The target is a putative zinc-finger domain-containing protein from bacteria, possibly a single domain of it.

Target sequence: MTCRELIDFIADYLVGELGESERSEFERHLILCPSCRAYLASYRQTLELLADDAVIEDVPEELVQAILKVRR

Starting binder sequence: NHSPAAIAAAKKAKSALLKIILYIQKNASKIIDFLKKENGDDDEKAKKDVREIFSVLEKEARKIGKELDDKKMEEKILNILRINKNGMLAMIN

Computed backbone of the complex, before any changes:
Amino acid sequence: MTCRELIDFIADYLVGELGESERSEFERHLILCPSCRAYLASYRQTLELLADDAVIEDVPEELVQAILKVRR
Amino acid sequence: NHSPAAIAAAKKAKSALLKIILYIQKNASKIIDFLKKENGDDDEKAKKDVREIFSVLEKEARKIGKELDDKKMEEKILNILRINKNGMLAMIN
Repeated sequence: MTCRELIDFIADYLVGELGESERSEFERHLILCPSCRAYLASYRQTLELLADDAVIEDVPEELVQAILKVRR
Repeated sequence: NHSPAAIAAAKKAKSALLKIILYIQKNASKIIDFLKKENGDDDEKAKKDVREIFSVLEKEARKIGKELDDKKMEEKILNILRINKNGMLAMIN
């Protein structure tokens, strides 16, 4: 499993939807790769920060447009 | 001190920023593929786009941190952004 593949599986790993083989390879890669451990930790922190808020109904359109315009 | 309306707007902006960060975290490989295709498979131009995206997000995180007077939250978001920026840059190499 590559670092890129690990990142693609991260959401499924955390909700327990990886197959046994994929989960074993994911966990083995985490043992071998400090950068992927940092990435997983940052993902968990993002979820924790979101969970601290009440339900958020709308995304501010100005922020969405700023992100989309950086593509140019 | 900021008005209640300004604080409520800043909290919505915080949640929106975090949702954008989560989207990027979940879709990093697809975003890199898109940026490389947009740039004719030029890795250095794709890296420039990654840096520009994260520069916008970092600026927004600092603005929200000031508006909410929450340096701890600001530092956590900036650290998340740094880790993800470096991870995406490494994936382009």

All structures and binding outcomes here are computed predictions, not measurements.

Problem: The parent sequence is the best design so far, at this point the starting binder. Does the binder mutation D41G leave predicted binding better or worse?

Solution: Neither; it looks about equal. Binder residue 41 lies in a loop and makes no steady target contact as either Asp or Gly. Elsewhere, binder Lys19 gains a hydrogen bond to the backbone of target Glu57 and binder Asp49 meets target Val70, without evident benefit. The parent sequence stays.

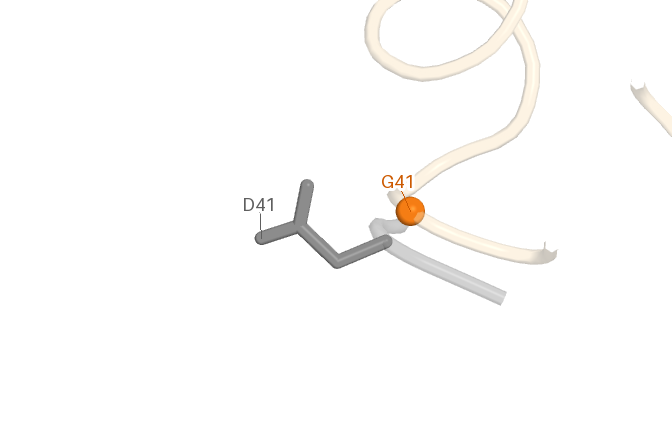
D41G, with the old side chain in gray and the new in orange; target residues, blue in these close-ups, are too distant to be drawn here. These views use one predicted model apiece and draw its polar contacts as dashes; only those that persist from model to model count as bonds in the text.

Problem: Is any binding penalty expected from I80E, in the binder's third helix?

Solution: Yes, a large one. Ile80 rests against target Ser42 and Gln45, whereas the Glu variant cannot be placed on the target with confidence. A likely reason is that a carboxylate is costly to bury where a compact hydrocarbon side chain fits. Ile80 is kept.

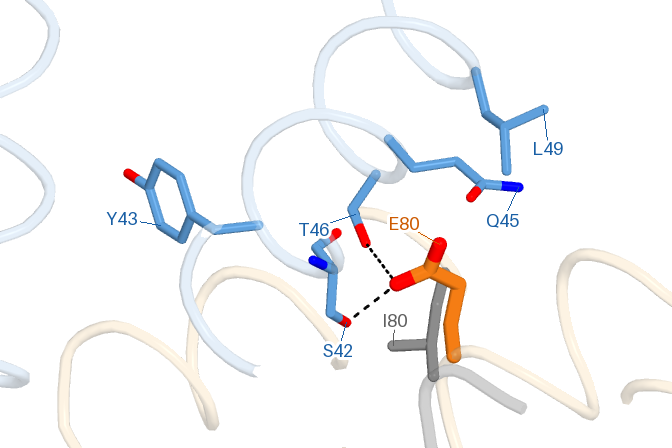
I80E with target Ser42, Tyr43, Gln45, Thr46 and Leu49.

Problem: Does M91L, near the end of the third helix, compromise predicted binding?

Solution: No, it is an improvement. Met91 lies against target Arg4 and Ile7, and Leu91 keeps these neighbors while also reaching Cys3. Leucine is still hydrophobic but is branched and less flexible, so it may fit this patch more snugly. M91L enters the parent sequence.

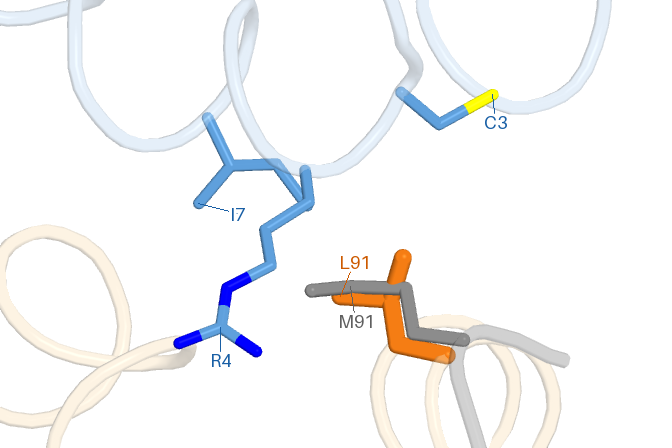
M91L with target Cys3, Arg4 and Ile7.

Problem: Is I21L, in the binder's first helix, predicted to give the target a stronger partner than the parent sequence?

Solution: No, an equivalent one. Ile21 only grazes target Thr46, while Leu21 settles against it. Binder Leu18 also reaches Thr46 and binder Lys19 reaches target Leu50, but binder Gln25 loses its hydrogen bond to the side chain of target Ser42. The gains and the loss may offset each other, and the mutation is not kept.

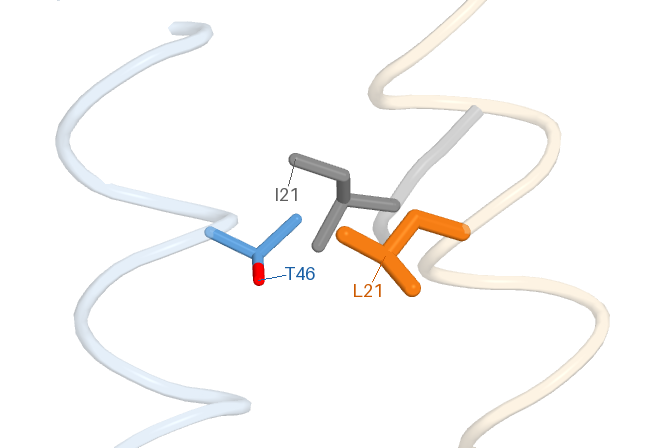
I21L with target Thr46.

Problem: Rate I21M as positive, negative or null for predicted affinity.

Solution: Null, most likely. Like isoleucine, Met21 merely brushes target Thr46. Binder Gln25 loses its hydrogen bonds to both the backbone and the side chain of target Ser42, with no clear cost. Position 21 appears to be peripheral and tolerant of similar hydrophobic residues. Ile21 stays.

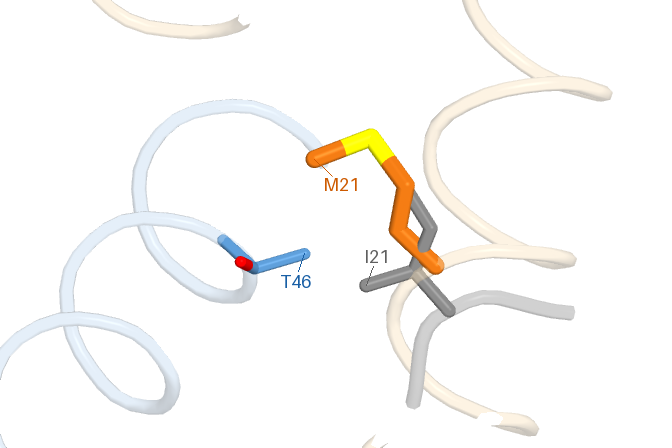
I21M with target Thr46.

Problem: Does K19G, in the first helix, leave modelled binding better or worse than that of the parent sequence?

Solution: Neither; the two look about equal. Lys19 has only glancing contact with target Leu50, Ile56, Glu57 and Val59. Gly19 retains just the light touch on Leu50, and binder Ile80 gains contact with target Thr46. The lysine side chain seems to contribute little, but removing it brings no advantage, so it remains.

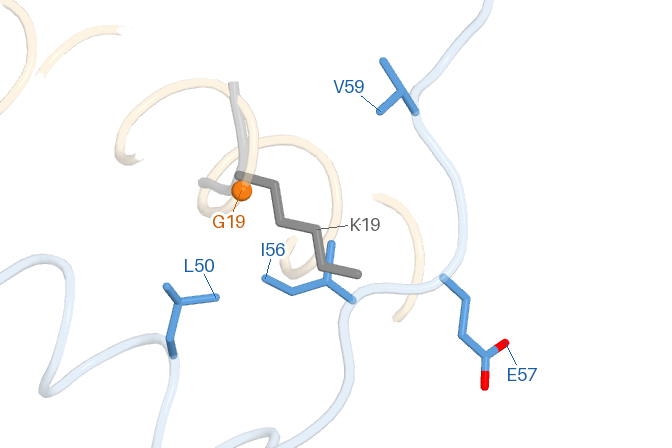
K19G with target Leu50, Ile56, Glu57 and Val59.

Problem: Does I80F carry any predicted binding penalty?

Solution: Yes, a heavy one. The fit of Ile80 against target Ser42 and Gln45 gives way to a complex with no reliable arrangement. Phenylalanine is hydrophobic, so that property alone is not enough. Together with I80E, this suggests a tight site that accepts neither a charge nor a bulky ring. Ile80 is retained.

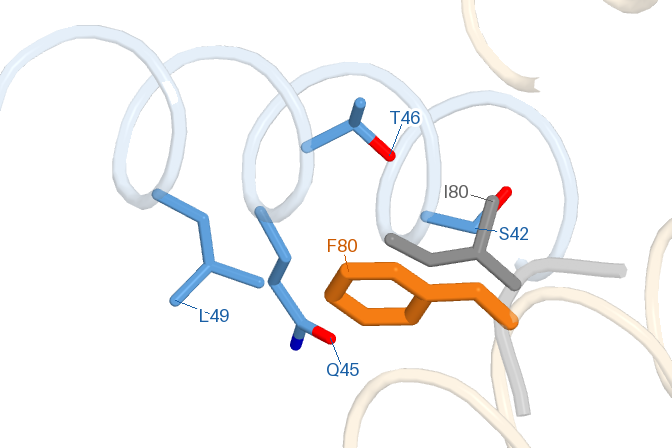
I80F with target Ser42, Gln45, Thr46 and Leu49.

Problem: Does Q25F, in the first helix, compromise predicted binding relative to the parent sequence?

Solution: Yes, severely. Gln25 hydrogen-bonds to target Ser42, including its backbone, and to Thr46. It also leans on target Tyr43, while its own backbone bonds to target Tyr39. Phe25 presses against Tyr39, Ser42 and Tyr43 but makes none of these bonds.

Binder Ile21 gains contact with Thr46, but binder Lys76 leaves target Leu49 and binder Asn84 loses its hydrogen bond to Ser42. The ring probably leaves polar groups unpaired and disturbs its neighbors. The variant is dropped.

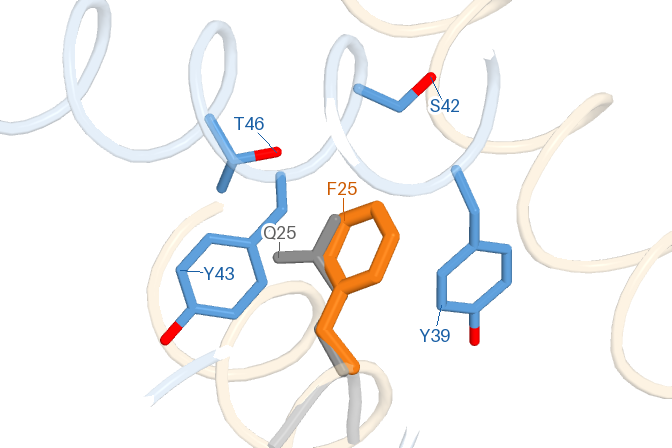
Q25F with target Tyr39, Ser42, Tyr43 and Thr46.

Problem: Would S29E, further along the first helix, be expected to give the target a stronger partner?

Solution: No, a much weaker one. Ser29 hydrogen-bonds to target Asp8, and with Glu29 the prediction no longer settles on a trustworthy complex. Glutamate cannot donate that bond, and it probably brings a longer, negatively charged side chain up against the negative Asp8. Ser29 stays.

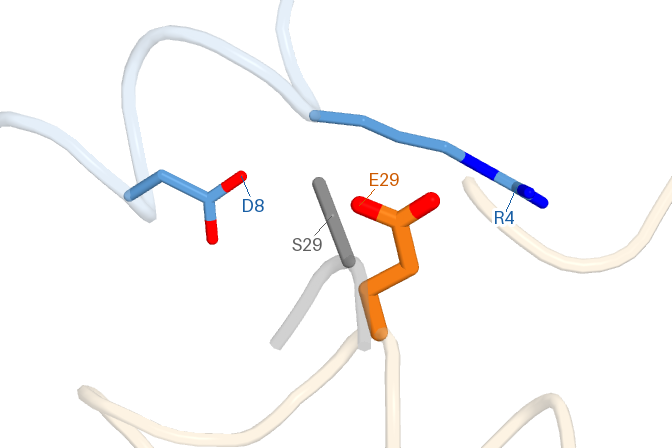
S29E with target Arg4 and Asp8.

Problem: Is Q25I positive, negative or null for predicted affinity?

Solution: Negative, most likely. Ile25 sits against target Tyr39 and Tyr43 but gives up the hydrogen bonds that Gln25 makes with Tyr39, Ser42 and Thr46. Both a branched and an aromatic replacement now fall short, which suggests that nonpolar contact cannot stand in for this polar network as a whole. Gln25 is kept.

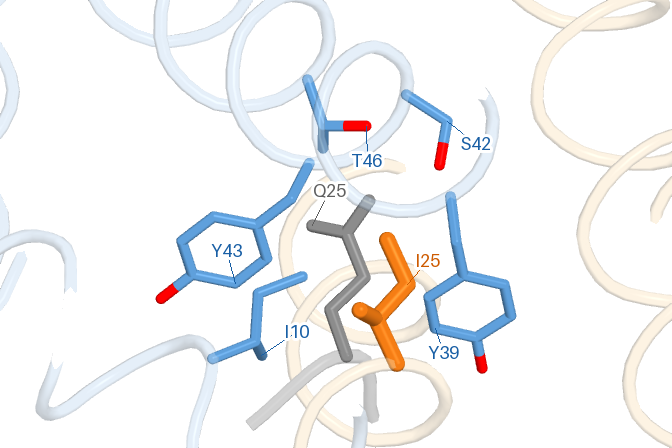
Q25I with target Ile10, Tyr39, Ser42, Tyr43 and Thr46.

Problem: Does N84L, in the third helix, leave the binder better or worse off in predicted binding?

Solution: Better. Asn84 touches target Tyr39 and hydrogen-bonds to target Ser42, while Leu84 keeps only the Tyr39 contact. Binder Gln25 also loses its bond to the Ser42 side chain, and binder Ile80 gains contact with target Thr46.

Leucine plausibly suits the aromatic ring better, and it favors a helix more than asparagine does, which may outweigh the lost bonds. N84L joins M91L in the parent sequence.

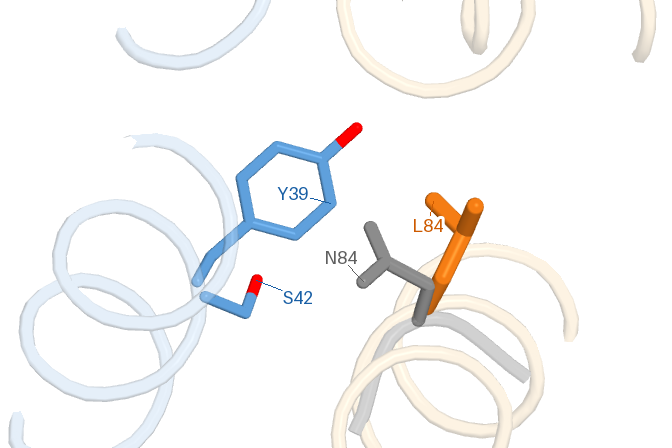
N84L with target Tyr39 and Ser42.

Problem: Is any binding penalty predicted for G87M, roughly a turn further along the third helix?

Solution: None; it is a bonus. Gly87 has no side chain and no steady target contact, whereas Met87 nestles among target Ile7, Ser35, Cys36 and Tyr39. Binder Leu91 gives up its contact with Ile7. The flexible, nonpolar methionine appears to fill a space that glycine leaves empty, and it may also steady the helix. The parent sequence becomes N84L/G87M/M91L.

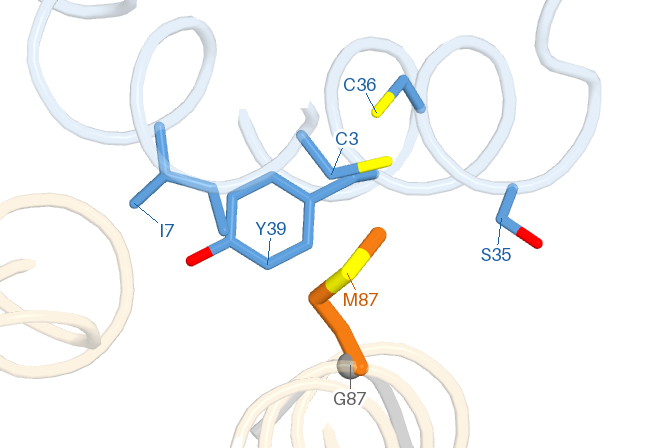
G87M with target Cys3, Ile7, Ser35, Cys36 and Tyr39.

Problem: Does M87R compromise modelled binding relative to the parent sequence?

Solution: Yes, greatly. Arg87 still meets target Ser35 and Tyr39 and picks up Cys3, but it loses the contacts that Met87 has with Ile7 and Cys36. It forms no salt bridge, so its charge probably goes uncompensated in a largely nonpolar site. A long side chain seems to help here only if its chemistry matches. Met87 stays.

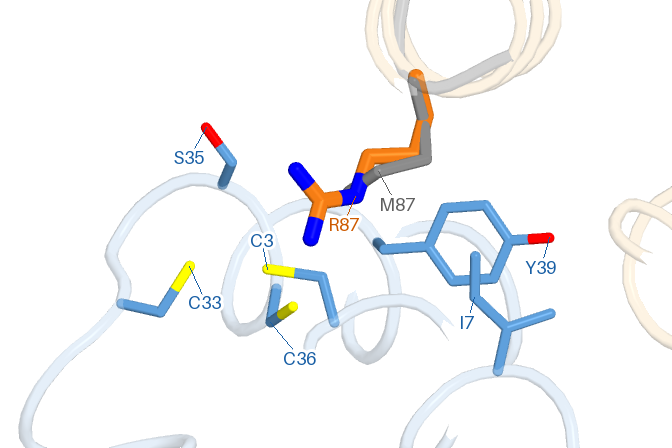
M87R, with the old binder laid onto the new pose, beside target Cys3, Ile7, Cys33, Ser35, Cys36 and Tyr39.

Problem: Is K11R, early in the first helix, predicted to give the target a stronger partner?

Solution: No, an equivalent one. Lys11 and Arg11 each just skim target Asp53. The mutation preserves the positive charge and creates no firm pairing with the aspartate, which is consistent with a position on the fringe of the interface. The parent sequence is unchanged.

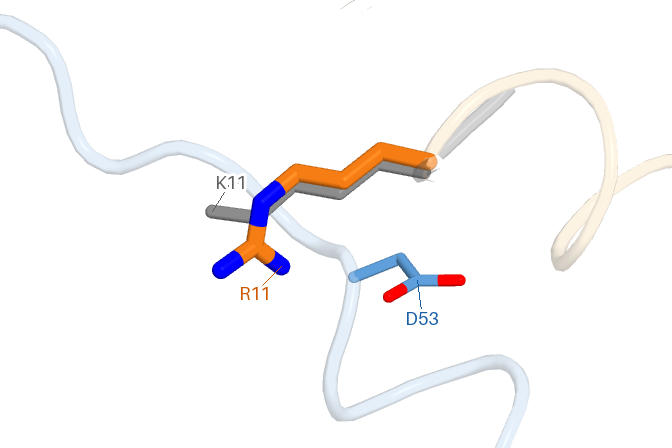
K11R with target Asp53.

Problem: Rate D43K, in the binder's second helix, as positive, negative or null for computed affinity.

Solution: Null, most likely. Neither Asp43 nor Lys43 holds a steady contact with the target. Even a charge reversal makes little difference, presumably because the position lies away from the binding surface. The mutation is not carried forward.

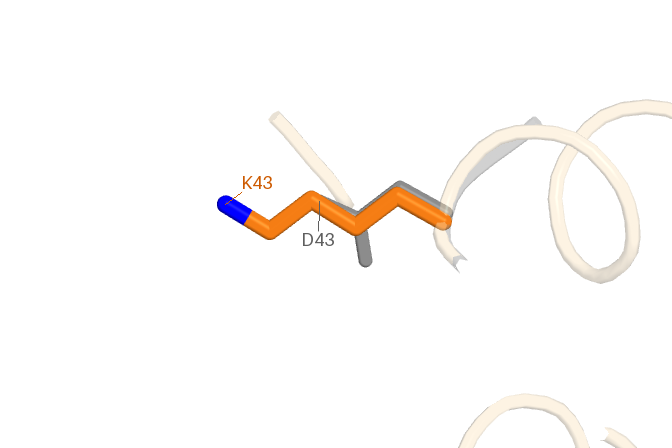
D43K, with no target residue near enough to be drawn.

Problem: Does E60S, also in the second helix, make predicted binding better or worse?

Solution: Neither; it looks about the same. In the current parent sequence Glu60 has no lasting target contact, and Ser60 has none either. Binder Lys14 comes to rest against target Asp53, but with no clear effect on the outcome. Glu60 remains.

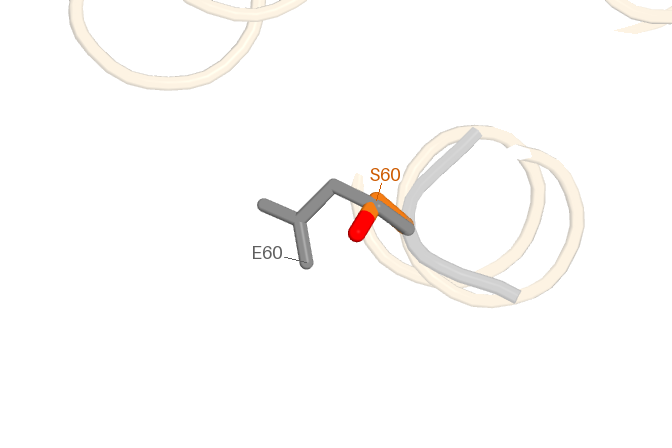
E60S, with no target residue within drawing range.

Problem: Is any binding penalty expected from D41G when it is made in the N84L/G87M/M91L parent sequence?

Solution: None, and no bonus either. The loop position again stays clear of the target as both Asp and Gly, and binder Lys14 gains contact with target Asp53. A matching result in both backgrounds suggests that this side chain matters little. Asp41 stays.

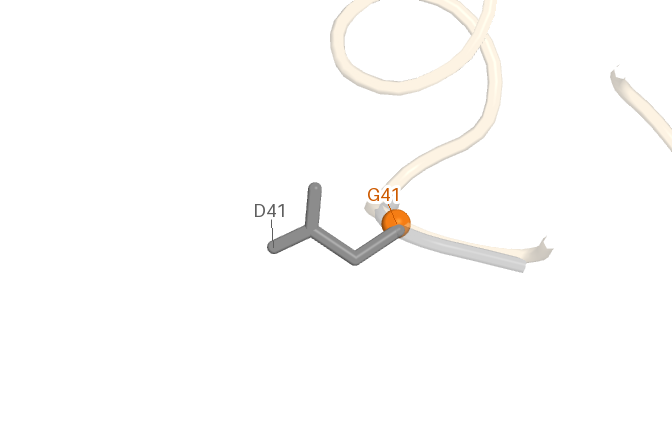
D41G, with no target residue close enough to appear.

The best design overall is N84L/G87M/M91L, with all its mutations in the third helix. It is predicted to bind far better than the starting binder, and its interface is modelled with confidence.

Final binder sequence: NHSPAAIAAAKKAKSALLKIILYIQKNASKIIDFLKKENGDDDEKAKKDVREIFSVLEKEARKIGKELDDKKMEEKILNILRILKNMMLALIN

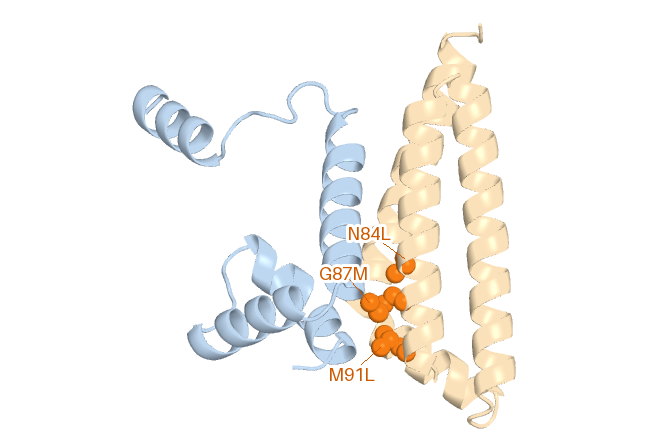
The whole final complex, with the target in pale blue, the binder in pale orange and the side chains that differ from the start as orange spheres.

The predictions favor a binder that meets this target with its first and third helices. In the third, they favor nonpolar side chains of suitable size: a compact Ile80 against target Ser42, Gln45 and Thr46, Leu84 on Tyr39, Met87 among Ile7, Ser35, Cys36 and Tyr39, and Leu91 by Arg4. In the first, they favor polar residues at specific points: Gln25 hydrogen-bonding to target Tyr39, Ser42 and Thr46, and a small Ser29 bonding to Asp8.

Other modelled contacts are not tested by mutation. Binder Leu18 and Leu22 cover target Tyr43, Thr46, Leu47, Leu49 and Leu50, and binder Asp33 forms a salt bridge with target Arg4. Binder Lys26 lies against target Ala11 and Tyr43, Lys76 against Gln45 and Leu49, and Ile83 against Ala38 and Ser42.

The predictions argue against glutamate or a bulky ring at binder position 80, arginine at 87, glutamate at 29 and hydrophobic replacements for Gln25. The mutations tried at binder positions 11, 19, 21, 41, 43 and 60 make little predicted difference.